The target is a bacterial DUF3850 domain-containing protein.

Target sequence: MSKTHHLKTDHDMFRAVIAGKKTCEIRFDDRGFKVGDTLILKETLYTGEEMKGSESMPLIYTGYEHMTKIKHILRGPVYGLMEGWVILSI

Starting antibody Fv (heavy chain H: and light chain L:, each numbered sequentially; unprefixed residues are the target's): VH: EVKLVESGGGLVQPGGSLSLSCAASGFTFSDYWMTWVRQPPGKALEWLALIRTKRQGSTTEYSASVKGRFTISRDNSQSILYLQMNALRAEDSATYYCTRGSIELRAMDYWGQGTTLTVSS VL: DIQMTQSPASLSVSVGETVTITCRATKNVNKYLAWYQQKQGRSPQLLVYAASNLLDGVPSRFSGSGSGTQFSLRINSLQSEDFGNYYCQHNMMMPLTFGGGTKLEIK

Predicted structure:
């Protein structure tokens, strides 16, 4: 059974995916990504870094979302990618 | 040619209900976000509601002014967008526009001709 | 919610003049500001998206600019078909609110 994953996505990365410029996601695999799974990329108002650095920048979603599917998974450790990390081709 | 045609407007008493529809053609309807926007006579545009694509689960967003009273929905097989309006008030009197939402442009790139609702006591 | 303040509310100008309409947001909307034109008795039409990109078929006498909280629509060498109402709208986050409009009239 394919799964649907909801991923917080920084604004710049979200726009790059929409524009067709960014065709991969780099994530720590804490949920068991598999080829054929659906990704719902959910744009956040503040970046992940901003949210770590400021109590006044909470998690807020803009409401903009993009659906894509995982075509291929490269799993670390390999090519400098650390263990537990994956590159998801989308 | 992208085309959006609203219908279902009319005269309704306060507290009443009415359903609007919007027939879409000239594009793959199920692949686009669709919205409703209204304009009271002589007044500004007000965004009301949005429904995402079928593949995104047809999830919805509402403005605070209509949340709980209005329901946006879509029939992807017939390419029809709907707006169910309940508990109507005088301030809901407006021309209602069906619009197509573009994630790429981040704008409403096509608009229908509008259908007019009048709520009067 | 992000509110949009549009100015002026109306303008009375002659064909051939250059006009500038402004739109101010209460919070940063990045470049996600659209401009719509609504001629009298007609539905709105998209002119500009992402602050400065003209939709195909929009005359080059229109130009949009700005980012963050301050935006402008400029119409050079105004034509008779340009009269009507103009609305800005942010598309940064839900709800996607509009400005109050600017009515552009023949002097």
């Amino acid at each position: 059974m394919s799964k649907t994953h909801h991923l917080k996505t920084d604004h710049d990365m979200f726009r790059a995916v929409i524009a067709g410029k960014k065709t991969c996601e780099i994530r720590f695999d804490d949920r068991g990504f598999k080829v054929g799974d659906t990704l719902i990329l959910k744009e956040t108002l503040y970046t992940g870094e901003e949210m770590k650095g400021s109590e006044s920048m909470p998690l807020i979603y803009t409401g903009y979302e993009h659906m894509t599917k995982i075509k291929h998974i490269l799993r670390g450790p390999v090519y400098g990618l650390m263990e537990g990390w994956v590159i998801l081709s989308i | 040619e992208v085309k959006l045609v609203e219908s279902g407007g009319g005269l309704v008493q306060p507290g009443g209900s009415l359903s609007l529809s919007c027939a879409a053609s000239g594009f793959t309807f199920s692949d686009y976000w669709m919205t409703w926007v209204r304009q009271p006579p002589g007044k500004a545009l007000e965004w009301l509601a949005l429904i995402r694509t079928k593949r995104q689960g047809s999830t919805t967003e509402y403005s605070a002014s209509v949340k709980g009273r209005f329901t946006i929905s879509r029939d992807n097989s017939q390419s029809i967008l709907y707006l169910q309006m309940n508990a109507l008030r005088a301030e809901d009197s407006a021309t209602y526009y069906c619009t197509r939402g573009s994630i790429e442009l981040r704008a409403m790139d096509y608009w229908g001709q509008g259908t007019t609702l009048t709520v009067s006591s | 919610d992000i509110q949009m303040t549009q100015s002026p509310a109306s303008l009375s100008v002659s064909v051939g003049e250059t006009v500038t309409i402004t739109c101010r947001a209460t919070k940063n909307v990045n470049k996600y500001l659209a401009w719509y034109q609504q001629k009298q008795g007609r539905s709105p039409q998209l002119l500009v998206y992402a602050a400065s990109n003209l939709l195909d078929g929009v005359p080059s006498r229109f130009s949009g600019s700005g980012s963050g909280t301050q935006f402008s629509l400029r119409i050079n060498s105004l034509q008779s078909e340009d009269f009507g109402n103009y609305y800005c709208q942010h598309n940064m986050m839900m709800p996607l609110t509009f400005g109050g409009g600017t009515k552009l009239e023949i002097k």

Every structure and outcome here is a computed prediction, and none has been confirmed by experiment.

## Trial 1

Does mutating L: methionine 92 to tyrosine strengthen the hold on the target? No, predicted binding gets weaker. In CDR-L3, L:Met92 only grazes Glu43, Leu45, Thr62 and Tyr64, whereas the tyrosine packs against Leu45. A rigid ring may fit less comfortably here than an aliphatic chain. The starting antibody remains the working design.

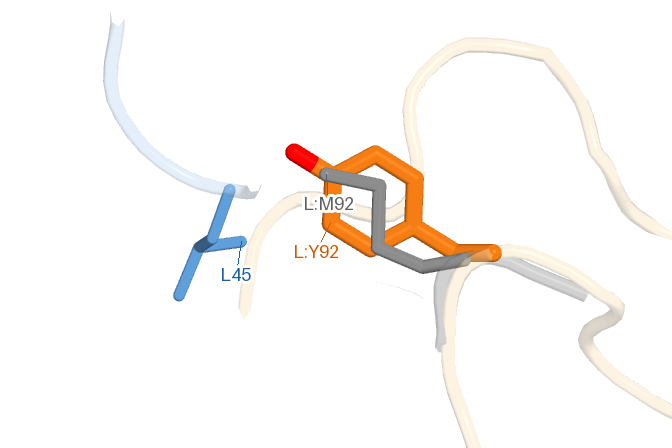
L: methionine 92 to tyrosine beside Leu45, with the old side chain gray, the new one orange and the target blue. Dashes in these pictures mark polar contacts in a single prediction; only those that persist from model to model count as bonds in the text.

## Trial 2

What is your call on H: glutamine 56 to lysine, H: glutamate 104 to tyrosine and L: methionine 94 to leucine? Cut them; predicted binding worsens sharply. In the working design, H:Gln56 in CDR-H2 hydrogen-bonds to Glu65's backbone, and H:Glu104 in CDR-H3 rests on Ile18. L:Met94 lies against Gly63 and makes a backbone-to-backbone hydrogen bond with Thr62. The variant has no reliable pose, so its contacts are unknown.

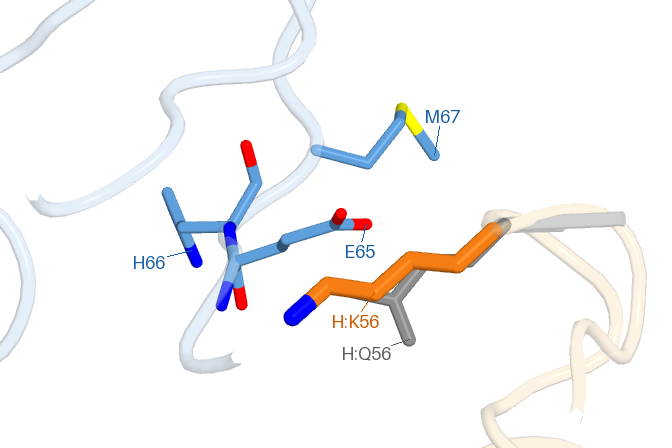
H: glutamine 56 to lysine, overlaid on the earlier pose near Glu65, His66 and Met67.

## Trial 3

True or false: H: arginine 52 to lysine, H: arginine 106 to tryptophan and L: methionine 92 to isoleucine together change little? False; predicted binding deteriorates, and we discard them. H:Arg52 hydrogen-bonds to Gly63's backbone and leans on Glu65, which lysine merely brushes. H:Trp106 packs against Arg15, Ile18 and Tyr64, but cannot replace the arginine's salt bridge with Glu43. L:Ile92 meets Leu45 and Thr62, and its backbone bonds to Arg15.

The pose shifts, giving H:Glu104 a salt bridge with Lys21 but separating H:Arg55 from Met67 and H:Gln56 from Glu65's backbone. The new contacts apparently fail to repay those lost.

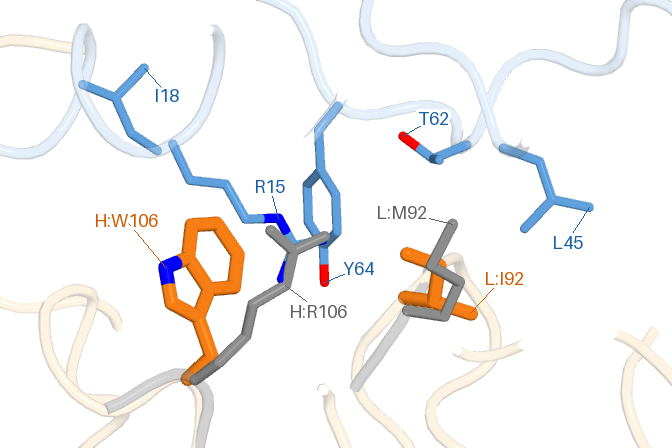
H: arginine 106 to tryptophan and L: methionine 92 to isoleucine near Arg15, Ile18, Leu45, Thr62 and Tyr64, with the old binder overlaid on the new pose.

## Trial 4

Would you keep H: threonine 59 to tyrosine? Drop it; predicted binding suffers. This CDR-H2 threonine has no consistent target contact. Tyrosine just reaches Glu65, and L:Met92 settles against Leu45, so the contacts do not explain the decline.

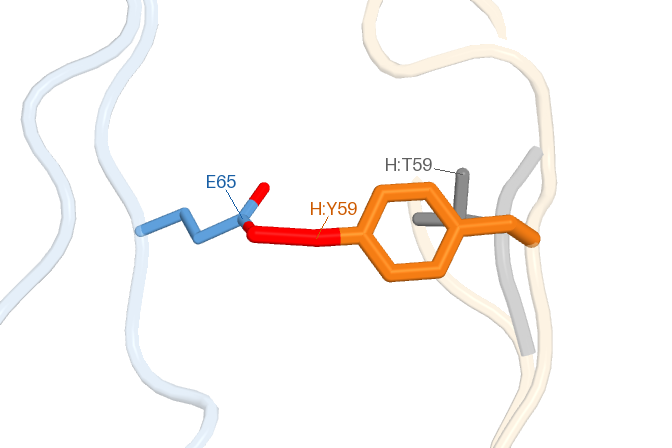
H: threonine 59 to tyrosine near Glu65.

## Trial 5

Is the interaction likely to be reinforced by H: glutamine 56 to glycine, L: lysine 31 to serine and L: methionine 94 to tyrosine? No, it is likely badly undermined, and the set is dropped. L:Lys31 in CDR-L1 has no steady partner to lose. Glycine, however, removes the amide that reaches Glu65, and tyrosine may crowd the close approach to Thr62 and Gly63. No dependable pose emerges to test either idea.

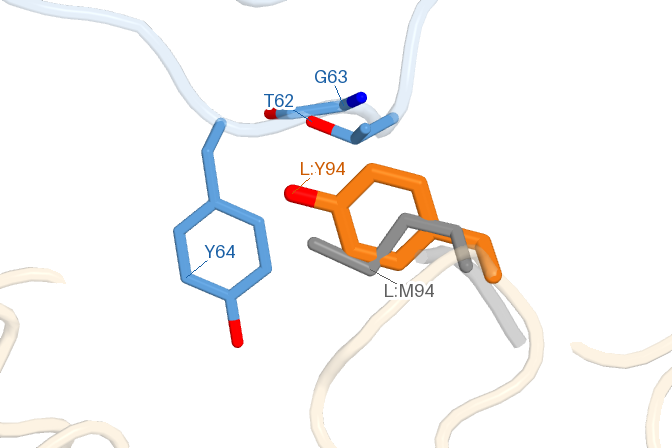
L: methionine 94 to tyrosine, overlaid on the earlier pose near Thr62, Gly63 and Tyr64.

## Trial 6

Do H: isoleucine 103 to leucine, H: arginine 106 to isoleucine and L: methionine 93 to leucine tighten the hold? No, predicted binding gets much weaker, so we discard them. H:Ile103 ordinarily sits against Ile18, and L:Met93 against Leu45 and Thr62. Both leucines preserve hydrophobic character, making the lost charge opposite Glu43 a natural suspect, though the pose is too uncertain to tell.

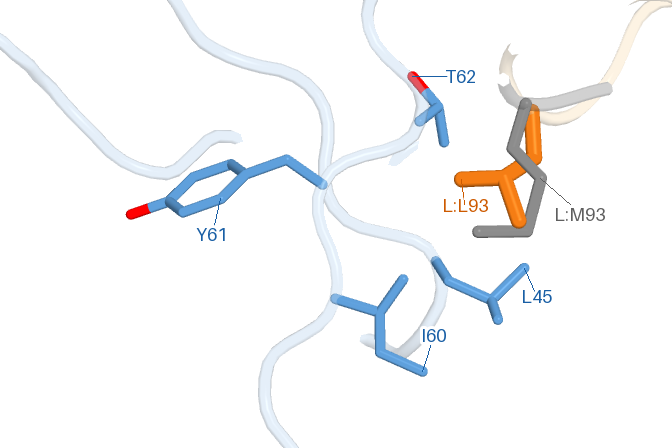
L: methionine 93 to leucine near Leu45, Ile60, Tyr61 and Thr62.

## Trial 7

Keep, cut or indifferent: H: arginine 52 to histidine, H: isoleucine 103 to leucine and L: methionine 94 to tyrosine? Cut; modelled binding falls steeply, with no trustworthy pose. Histidine may be too short to reach Gly63's backbone, while tyrosine again replaces the methionine lying against that same glycine. The leucine's own effect is hidden in this company.

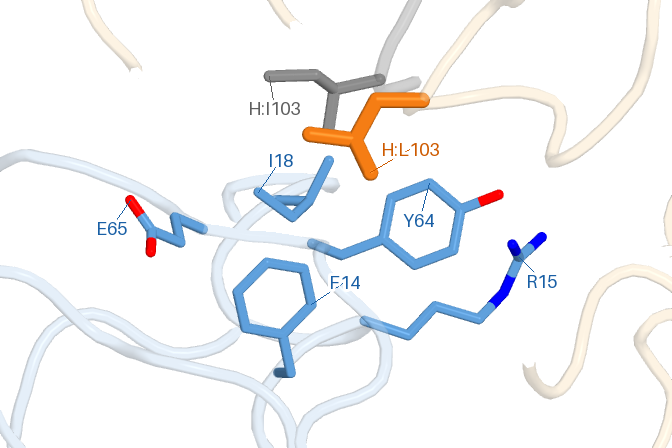
H: isoleucine 103 to leucine near Phe14, Arg15, Ile18, Tyr64 and Glu65.

## Trial 8

True or false: H: arginine 106 to leucine, L: tyrosine 32 to threonine and L: asparagine 91 to histidine make little difference? False; predicted binding deteriorates greatly, and the set goes. In the working design, L:Tyr32 both packs against and hydrogen-bonds to His11, while L:Asn91 bonds to Tyr64 through backbone and side chain. Threonine lacks the ring and leucine lacks the charge for Glu43, but without a credible pose we cannot divide the blame.

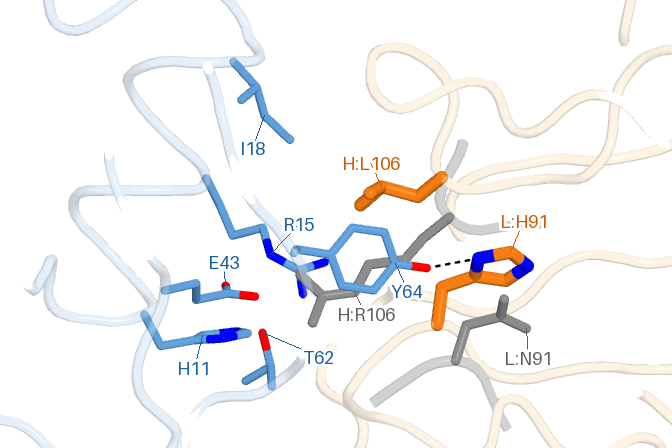
H: arginine 106 to leucine and L: asparagine 91 to histidine near His11, Glu43 and Tyr64.

## Trial 9

Would you keep H: glutamate 104 to serine, H: arginine 106 to histidine and L: tyrosine 32 to arginine? Drop them; predicted binding suffers heavily, and the pose is unresolved. Serine offers Ile18 less surface, and the short, mostly neutral histidine is a poor partner for Glu43. His11 also loses its aromatic neighbor. Any of these could contribute.

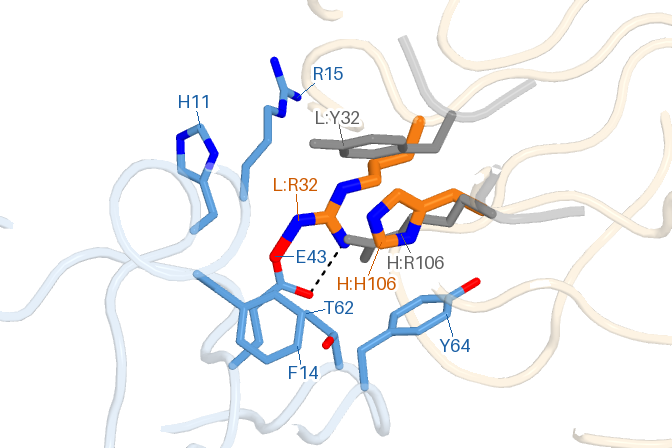
L: tyrosine 32 to arginine and H: arginine 106 to histidine near His11, Glu43 and Tyr64.

## Trial 10

Are H: tryptophan 33 to asparagine, L: asparagine 30 to histidine and L: methionine 93 to tyrosine likely to reinforce the interaction? No, they likely undermine it severely and are discarded. H:Trp33 in CDR-H1 lays a broad ring against Tyr64, which asparagine cannot match. L:Asn30 only skims His11, while tyrosine may be awkward beside Leu45 and Thr62. These remain guesses, since no convincing pose appears.

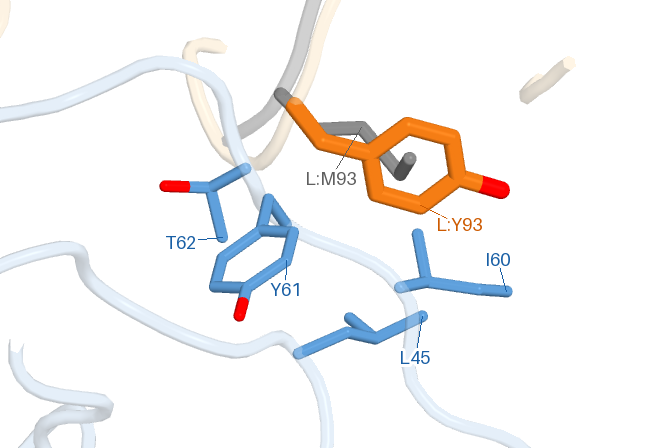
L: methionine 93 to tyrosine near Leu45, Ile60, Tyr61 and Thr62.

## Trial 11

Do H: glycine 101 to histidine, H: isoleucine 103 to leucine and L: tyrosine 32 to phenylalanine strengthen the hold? Yes, predicted binding strengthens, and this becomes the working design. Where glycine has no steady contact, H:His101 in CDR-H3 both hydrogen-bonds to Tyr64 and packs against it. H:Leu103 touches Tyr64 as well as Ile18, and L:Met94 and L:Leu96 also close around that tyrosine.

L:Phe32 keeps the packing on His11 without the hydrogen bond, and L:Asn91 loses its side-chain bond to Tyr64. Enclosing Tyr64 more fully plausibly outweighs those losses, though no mutation can take sole credit.

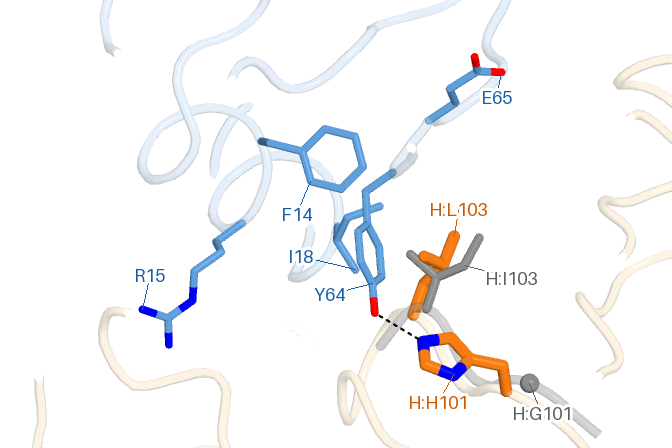
H: isoleucine 103 to leucine and H: glycine 101 to histidine near Ile18 and Tyr64.

## Trial 12

Your call on H: tryptophan 33 to arginine, H: arginine 106 to leucine and L: methionine 92 to asparagine? Cut them; predicted binding is far worse. The first two replace side chains lining Tyr64, and the leucine forfeits the salt bridge. L:Met92, now resting on Leu45, becomes polar. Nothing docks reliably enough to separate these effects.

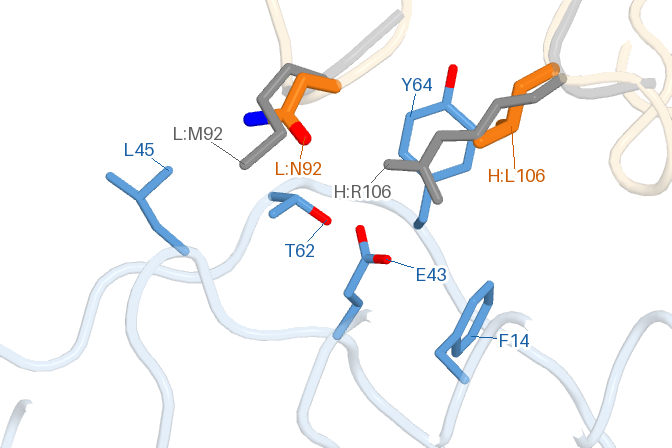
H: arginine 106 to leucine and L: methionine 92 to asparagine, overlaid on the earlier pose near Glu43, Leu45 and Tyr64.

## Trial 13

True or false: H: arginine 55 to glutamine leaves things much as they are? False; predicted binding improves, and the working design takes it up. Both side chains pack against Met67 from CDR-H2, so the contacts offer no clear explanation. A shorter, neutral residue may simply suit that hydrophobic neighbor better.

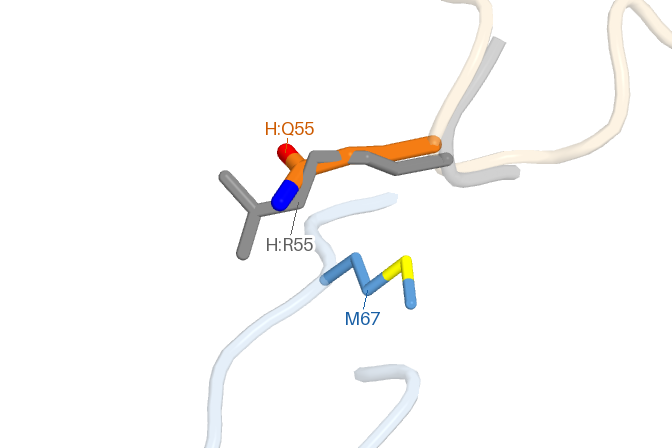
H: arginine 55 to glutamine beside Met67.

## Trial 14

Would you keep H: serine 102 to asparagine, H: glutamate 104 to valine and L: methionine 92 to isoleucine? Keep them; predicted binding improves, and all join the working design. Neither residue at H:102 holds a target contact, and valine grazes Ile18 as glutamate does by this stage. L:Ile92 inherits methionine's packing against His11 and Leu45.

With the partners unchanged, the cause is unclear, though shedding a charge near Ile18 might help. L:Ile92 also appears in trial 3, so its merit alone is unsettled.

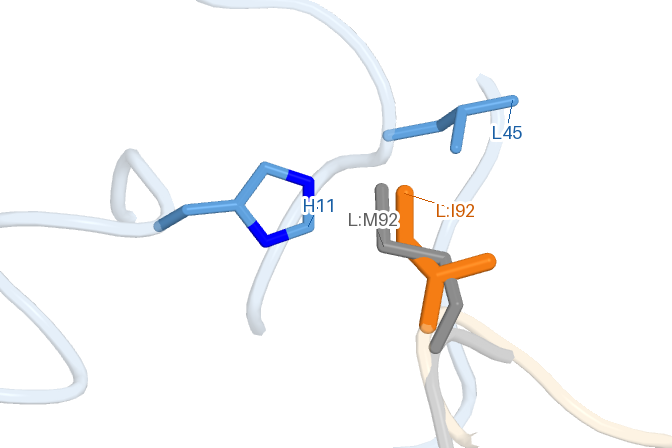
L: methionine 92 to isoleucine beside His11 and Leu45.

## Trial 15

Is the interaction likely to be reinforced by H: glutamine 56 to arginine, H: histidine 101 to tryptophan and L: asparagine 91 to methionine? No, it is likely greatly weakened, and the working design stands. The replaced residues all make hydrogen bonds: H:Gln56 to Glu65's backbone, H:His101 and the L:Asn91 backbone to Tyr64. Larger side chains may disturb that geometry, but the pose is too doubtful to show it.

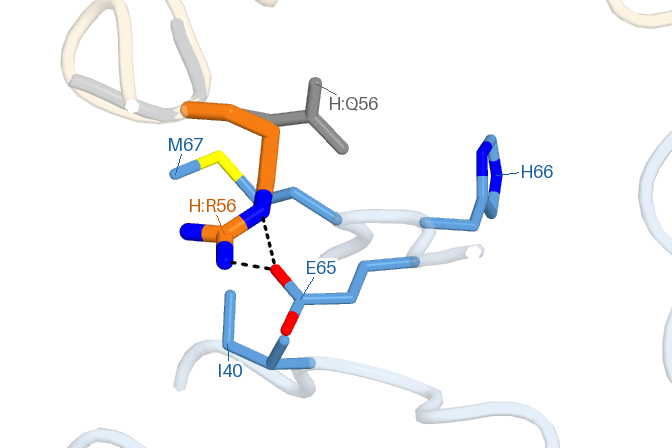
H: glutamine 56 to arginine near Ile40, Glu65, His66 and Met67.

## Trial 16

Do H: leucine 105 to isoleucine, L: asparagine 91 to alanine and L: methionine 93 to leucine strengthen the hold? No, predicted binding gets weaker, and we leave them out. H:105 makes no steady contact either way. L:Ala91 retains the backbone bond to Tyr64, L:Leu93 still meets Leu45 and Thr62, and H:Val104 even gains packing on Ile18. The contacts leave this loss unexplained.

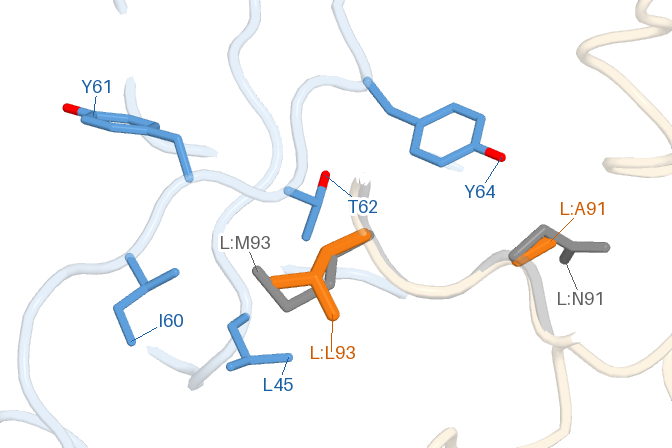
L: methionine 93 to leucine and L: asparagine 91 to alanine near Leu45, Thr62 and Tyr64.

## What the target asks for

The best design carries the mutations of trials 11, 13 and 14. It has a confidently modelled interface and is predicted to bind far better than the starting antibody.

Final sequence: VH: EVKLVESGGGLVQPGGSLSLSCAASGFTFSDYWMTWVRQPPGKALEWLALIRTKQQGSTTEYSASVKGRFTISRDNSQSILYLQMNALRAEDSATYYCTRHNLVLRAMDYWGQGTTLTVSS VL: DIQMTQSPASLSVSVGETVTITCRATKNVNKFLAWYQQKQGRSPQLLVYAASNLLDGVPSRFSGSGSGTQFSLRINSLQSEDFGNYYCQHNIMMPLTFGGGTKLEIK

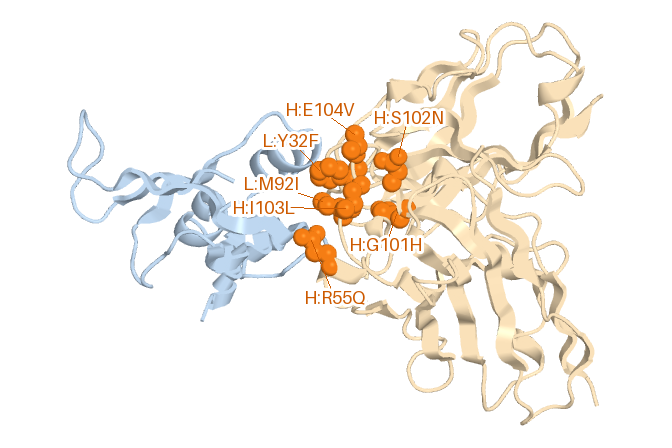
The final complex, with the target pale blue, the binder pale orange and side chains that differ from the start as orange spheres.

The predictions favor surrounding Tyr64 with aromatic and hydrophobic side chains: H:Trp33, H:Leu103, L:Met94 and L:Leu96, plus a ring that can hydrogen-bond, H:His101. H:Arg106 adds packing there and a long, positive partner for Glu43.

They also favor hydrogen bonds along the target's backbone, from the L:Met94 backbone to Thr62, H:Arg52 to Gly63 and H:Gln56 to Glu65, alongside the L:Asn91 backbone's bond to Tyr64. Around these, they prefer an aromatic L:32 against His11, aliphatic L:Ile92 and flexible L:Met93 against Leu45, and neutral H:Gln55 against Met67.

What should you avoid? Tyrosine at L:92 or H:59 lowers predicted binding on its own. Every variant replacing H:Trp33, H:Arg52, H:Gln56, H:Arg106, L:Asn91, L:Met93 or L:Met94 also fares worse, although always alongside other mutations. The predictions therefore favor preserving those residues while filling in around Tyr64.